The target is glyoxal reductase from Pseudomonadota, or possibly one domain of that enzyme. Its site combines helices, a little strand and several loops, with hydrophobic side chains lying near a number of arginines. The binder is a nanobody (VHH). All structures and outcomes here come from computational prediction and assessment of the interface, not from measurement.

Target sequence: MARHIGVSNFPVALVREAEGLSRAPLVTDQVEYHPYLSQAPLLEALRERGMALTAYCPLGQGGVLNDGTIAAIARDHDRTPAQVILRWHYQQPGVVAIPRSRRAEHVRANFDILGFSLSDEEMRRISGLARADGRVVNPAGLAPEWDNAG

Starting nanobody: QVQLVESGGGLVQPGGSLRLSCAASGFTLDDDNLPIIGWFRQAPGQGLEAVAAIVVIYDIIYYADSVKGRFTISRDNSKNTLYLQMNSLRAEDTAVYYCAATILDISSGFSYEDYWGQGTLVTVSS

Numbering runs sequentially along each chain and follows no antibody scheme. At the start, the binder's CDR1 and framework gather around target F111 and L114, CDR2 reaches target R102, V107 and R108, and CDR3 lies along target Y90, G94 and V96. Each step is compared with the current lead, initially this design.

Step 1 is T102A. Owing to this substitution, the complex is predicted to weaken. In CDR3, T102 rests against target L114, and with alanine there the binder has no reliably modelled position. Alanine lacks threonine's methyl and hydroxyl groups, so it may leave this spot underfilled. The substitution is dropped.

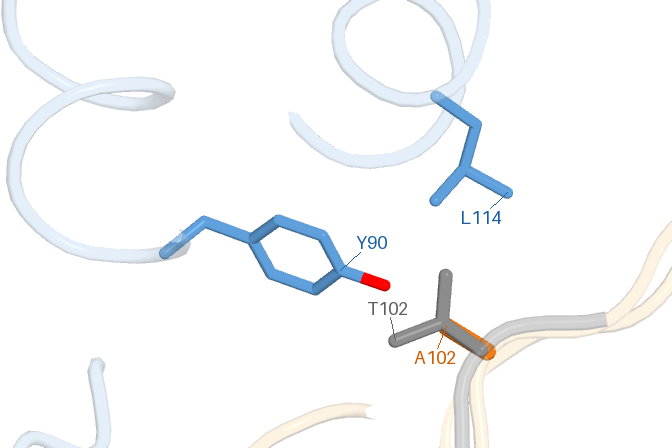
T102A beside target Y90 and L114, with the old side chain gray, the new one orange and target residues blue. These views use one predicted model apiece and draw its polar contacts as dashes; some don't hold up in repeat predictions, and the text doesn't count them.

In step 2, with F110L in place, the binder is expected to bind worse. The CDR3 residue F110 lies against target M51, A52 and G94, and forms a backbone-to-backbone hydrogen bond with G94. The variant cannot be placed with confidence. Leucine is still hydrophobic, which suggests that the ring's size or flatness matters. F110 stays.

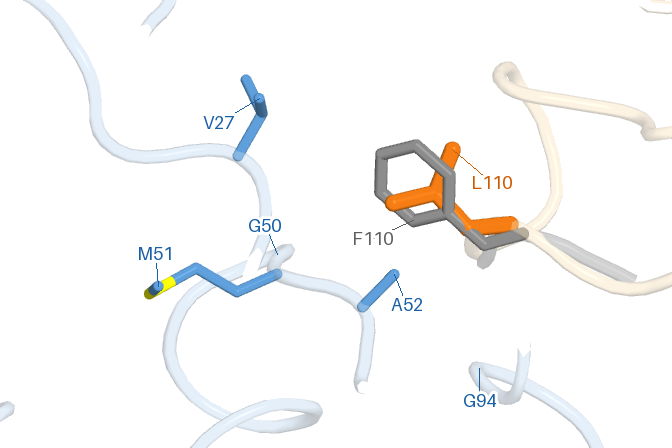
F110L with target V27, G50, M51, A52 and G94.

In step 3, I60L+L104V+F110V weakens predicted binding. Beforehand, I60 in CDR2 only grazes target R102 and V107, while in CDR3, L104 meets target V96 and F110 covers the patch around target M51. No dependable arrangement emerges for the variant. Shortening both CDR3 side chains probably costs packing, though the effects cannot be separated. None is kept.

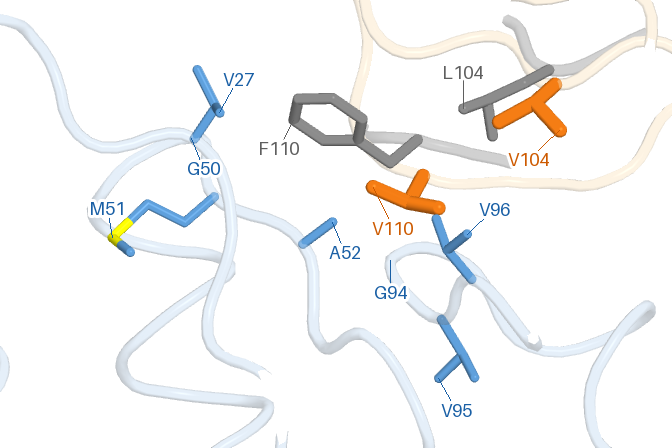
F110V and L104V laid onto the earlier design's pose, near target M51, A52, G94 and V96.

In step 4, the complex bearing S111R+Y112M is modelled as looser than the current lead's. In CDR3, S111 brushes target P93 and G94, whereas Y112 sits against target Y90 and V96. The variant's placement is uncertain. Exchanging a broad ring for flexible methionine is a plausible cause, but the arginine arrives with it. The pair is set aside.

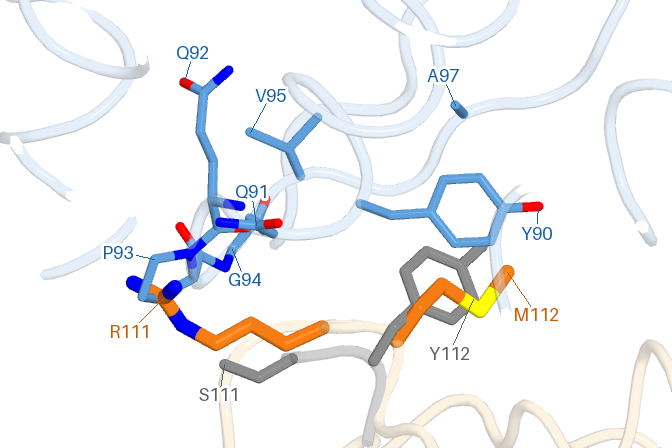
Y112M and S111R laid onto the earlier design's pose, near target Y90, P93, G94 and A97.

Step 5 is I36V+I37D+L104V. Should these be made, recognition of the target is expected to deteriorate. In CDR1, I36 leans on target F111 and I37 hardly reaches it, while L104 in CDR3 contacts target V96. The new contacts cannot be read reliably. Both valines remove hydrophobic surface, and aspartate may put a charge in nonpolar surroundings. The starting design remains the current lead.

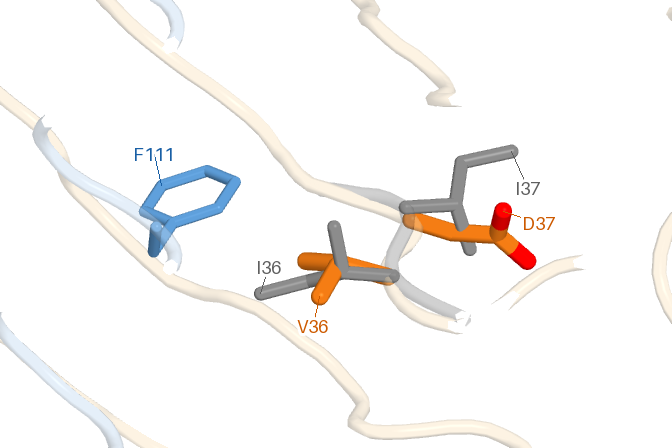
I36V and I37D laid onto the earlier design's pose, beside target F111.

In step 6, what I60D+S111Y does to predicted binding is leave it about as it is. Two marginal contacts become closer: D60 forms a salt bridge with target R102, and Y111 rests on target P93. Binder I36 also picks up target N110. The contacts alone do not explain the lack of gain, though stripping water from charged groups can offset a salt bridge. Neither substitution is kept.

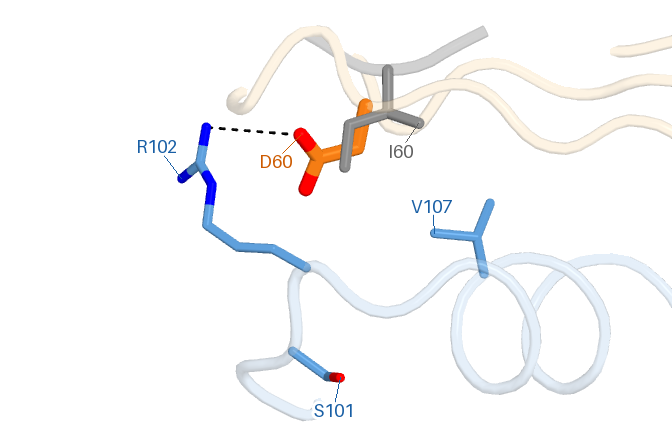
I60D with target S101, R102 and V107.

Step 7 is I60T+F110Y+S111R. Owing to this set, the modelled complex strengthens. T60 settles against target R102 and V107, which isoleucine only skimmed. Y110 preserves the phenylalanine's contacts, including the backbone hydrogen bond, and adds target V96. R111, longer than serine, lies against target P93. Closer fit at any of these positions could contribute, so none takes sole credit. This variant becomes the current lead.

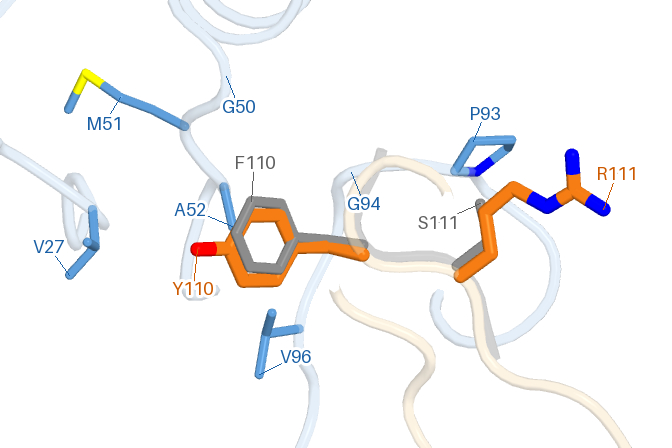
F110Y and S111R with target M51, A52, P93, G94 and V96.

In step 8, with I36R in place, the binder is predicted to bind far worse. Isoleucine gives CDR1 a nonpolar contact with target F111, and the arginine variant finds no convincing position. A long, charged side chain probably fits poorly in this hydrophobic part of the interface. I36 stays.

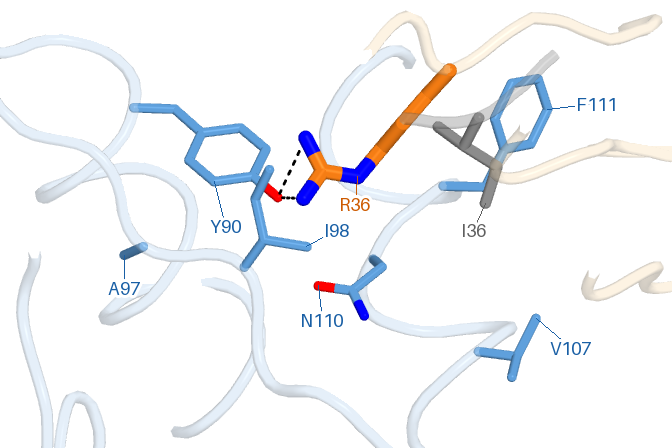
I36R among target Y90, I98, V107, N110 and F111.

In step 9, V55E greatly strengthens computed binding. In CDR2, V55 touches target V107. Glutamate keeps that contact and also reaches target R100, lying against it and forming a salt bridge. Binder P35 gains target I98 and binder I36 gains target V107 and N110, while binder D114 loses its packing with target L114. A negative charge likely suits this arginine-rich loop. V55E joins the current lead.

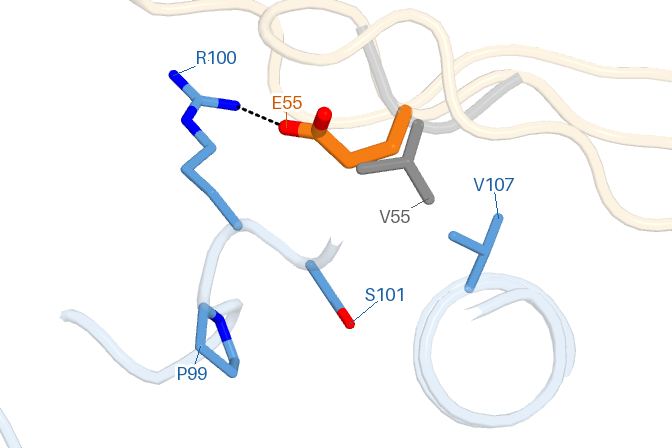
V55E with target P99, R100, S101 and V107.

In step 10, the complex bearing Y62L+A100I is predicted to be tighter than the current lead's. In CDR2, L62 retains the tyrosine's contacts with target V107 and R108. In CDR3, A100 meets target F111, and the larger I100 extends to L114 too. Other contacts shift: binder I36 trades target V107 for I98, binder T60 moves its packing from target S101 to A104, and binder L48 gains target G115. Better hydrophobic filling may explain the gain, but neither substitution is tested alone. Both are carried forward.

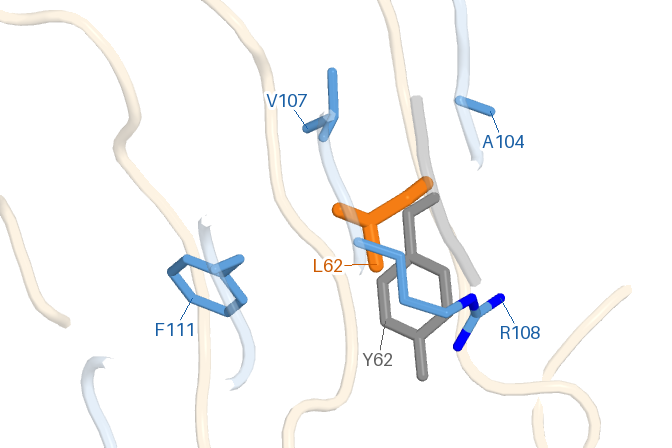
Y62L with target A104, V107, R108 and F111.

Step 11 is A53L+L104I. Should this pair be introduced, predicted recognition deteriorates sharply. A53 in CDR2 sits against target F111, and L104 in CDR3 against target V96. The variant yields no trustworthy pose. Leucine may crowd a space suited to a methyl group, or isoleucine's earlier branching may spoil the fit at V96. Both are dropped.

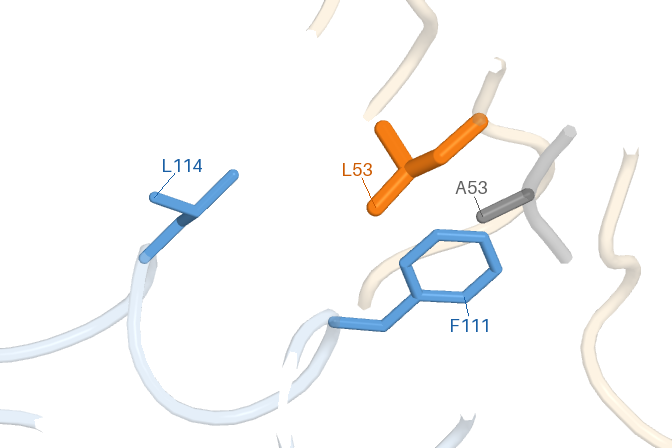
A53L beside target F111 and L114.

In step 12, the computed effect of E55D+Y58G+T60V is to weaken binding greatly. In the current lead's CDR2, E55 contacts target R100 and V107, Y58 covers target R100 through R102, and T60 hydrogen-bonds to the backbone of target S101 while nestling among nearby side chains. Afterwards, D55 forms a salt bridge with target R102 instead, and neither G58 nor V60 holds a stable contact. Binder P35 and I36 also lose target I98. The new ion pair apparently cannot replace the lost fit, and the current lead stands.

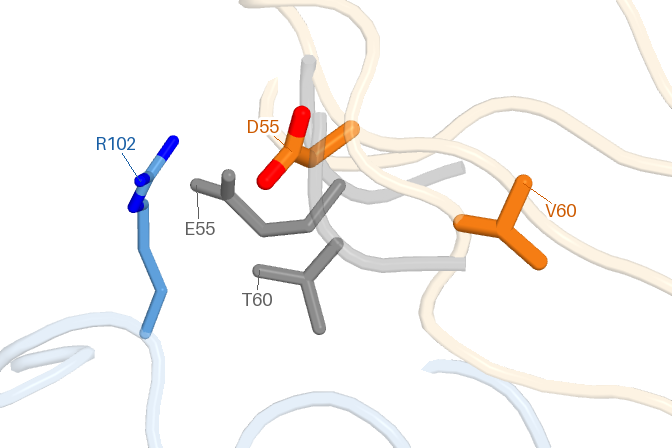
T60V and E55D near target R102, with the old binder laid onto the new pose.

Step 13 is T60Y+Y110L. Owing to this pair, the complex is expected to weaken severely. It removes the threonine hydrogen-bonded to target S101 and the ring lying on target M51, A52 and G94, and the binder's position becomes uncertain. Tyrosine may be too bulky at 60, while leucine at 110 echoes step 2. Neither is kept.

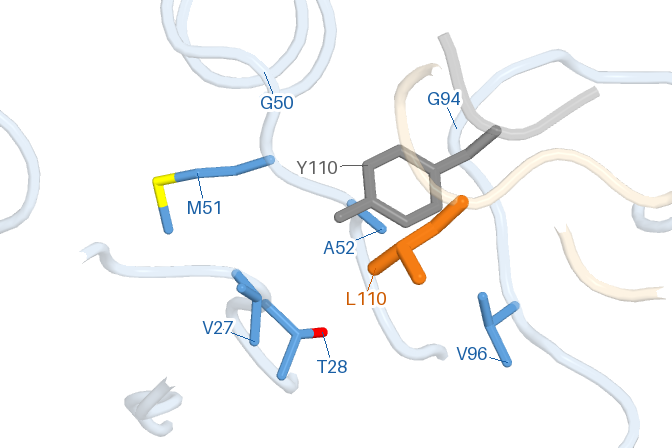
Y110L with target V27, M51, A52, G94 and V96.

In step 14, with G38L in place, modelled binding is far worse. In CDR1, G38 scarcely meets target F111. Leucine reaches target N110 and L114, but binder I36 loses target F111 and I98, and binder P35 loses I98 too. New contacts appear elsewhere, with target R100, R103 and H106. The added bulk seems to push CDR1 off its hydrophobic seat, so new contacts need not mean a better interface. G38 stays.

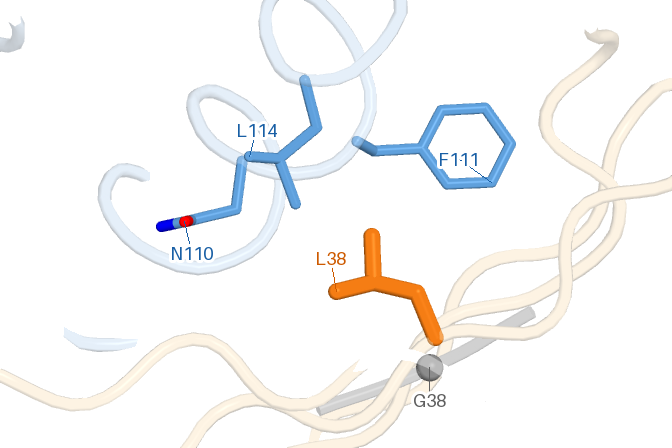
G38L with target N110, F111 and L114.

In step 15, P35A+I57Y leaves predicted binding essentially unchanged. In CDR1, the proline's contact with target I98 fades to a light touch with alanine. In CDR2, tyrosine rests on target R100 as isoleucine did. These positions may be tolerant, or a loss and a gain may cancel. The current lead is retained.

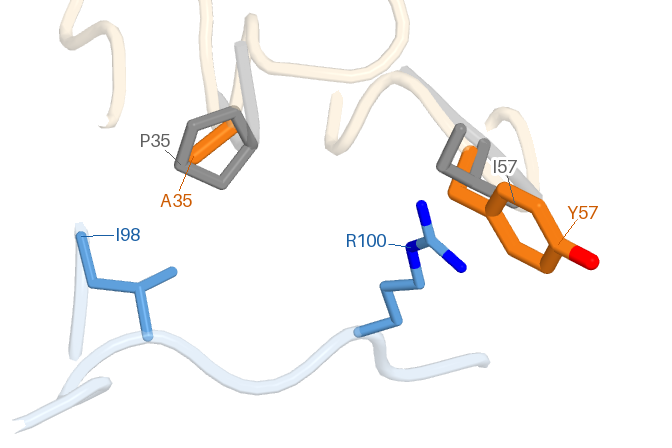
I57Y and P35A with target I98 and R100.

In step 16, the complex bearing E55R is predicted to be far looser than the current lead's. E55 lies against target R100 and V107, whereas the arginine variant cannot be positioned reliably. Repulsion from target R100 and R102 is a reasonable inference, and it fits the preference for glutamate over neutral valine here. E55 stays.

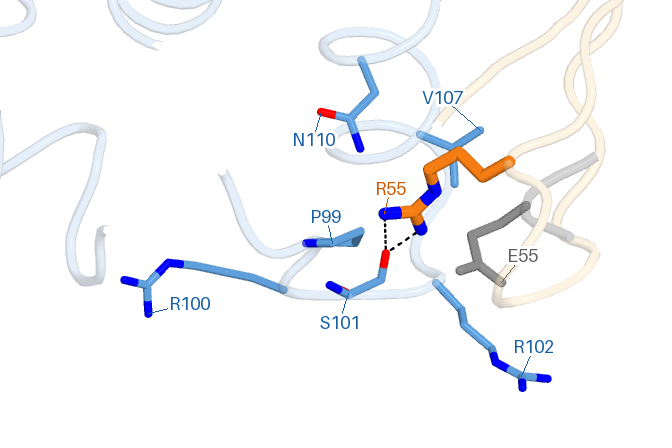
E55R with target R100, S101, R102, V107 and N110.

The best design overall is the one from step 10, carrying V55E+I60T+Y62L+A100I+F110Y+S111R. It is predicted to bind far better than the start, and its interface is modelled with confidence.

Final nanobody: QVQLVESGGGLVQPGGSLRLSCAASGFTLDDDNLPIIGWFRQAPGQGLEAVAAIEVIYDTILYADSVKGRFTISRDNSKNTLYLQMNSLRAEDTAVYYCIATILDISSGYRYEDYWGQGTLVTVSS

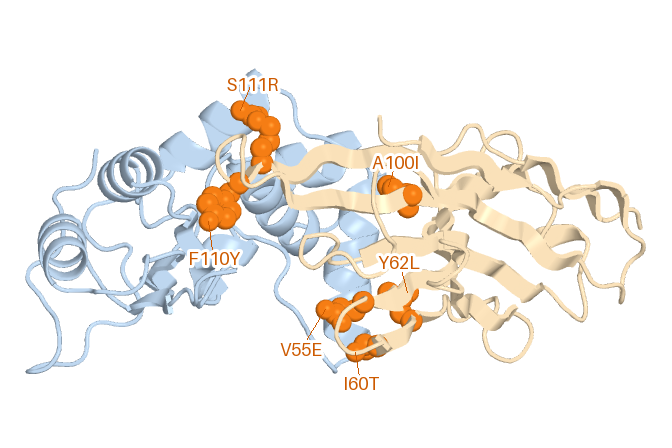
The whole final complex, with the target pale blue, the binder pale orange and side chains that differ from the start as orange spheres.

The predictions favor a close hydrophobic fit around target F111 and L114, supplied by binder I36, F40 and I100, with small residues at 38 and probably 53. They prefer threonine to alanine at binder position 102, where it touches target L114 and, in the final model, hydrogen-bonds to target Y90. Further along CDR3, they favor an aromatic ring at 110 against target M51 and A52, with the backbone of 109 and 110 bonded to target G94. Binder L104 and Y112, both on target V96, look worth keeping, although they are changed only in combinations.

At the target's arginine-rich loop, the predictions favor glutamate at binder position 55. Its salt bridge is absent from the final model, so general charge complementarity may matter more than one fixed pairing. Beside it, an aromatic residue at 58 and a compact, hydrogen-bonding threonine at 60 appear to suit the loop. The changes to avoid, by these predictions, are arginine at binder positions 36 or 55, added bulk where small residues face target F111, and loss of the rings that cover the target's loops.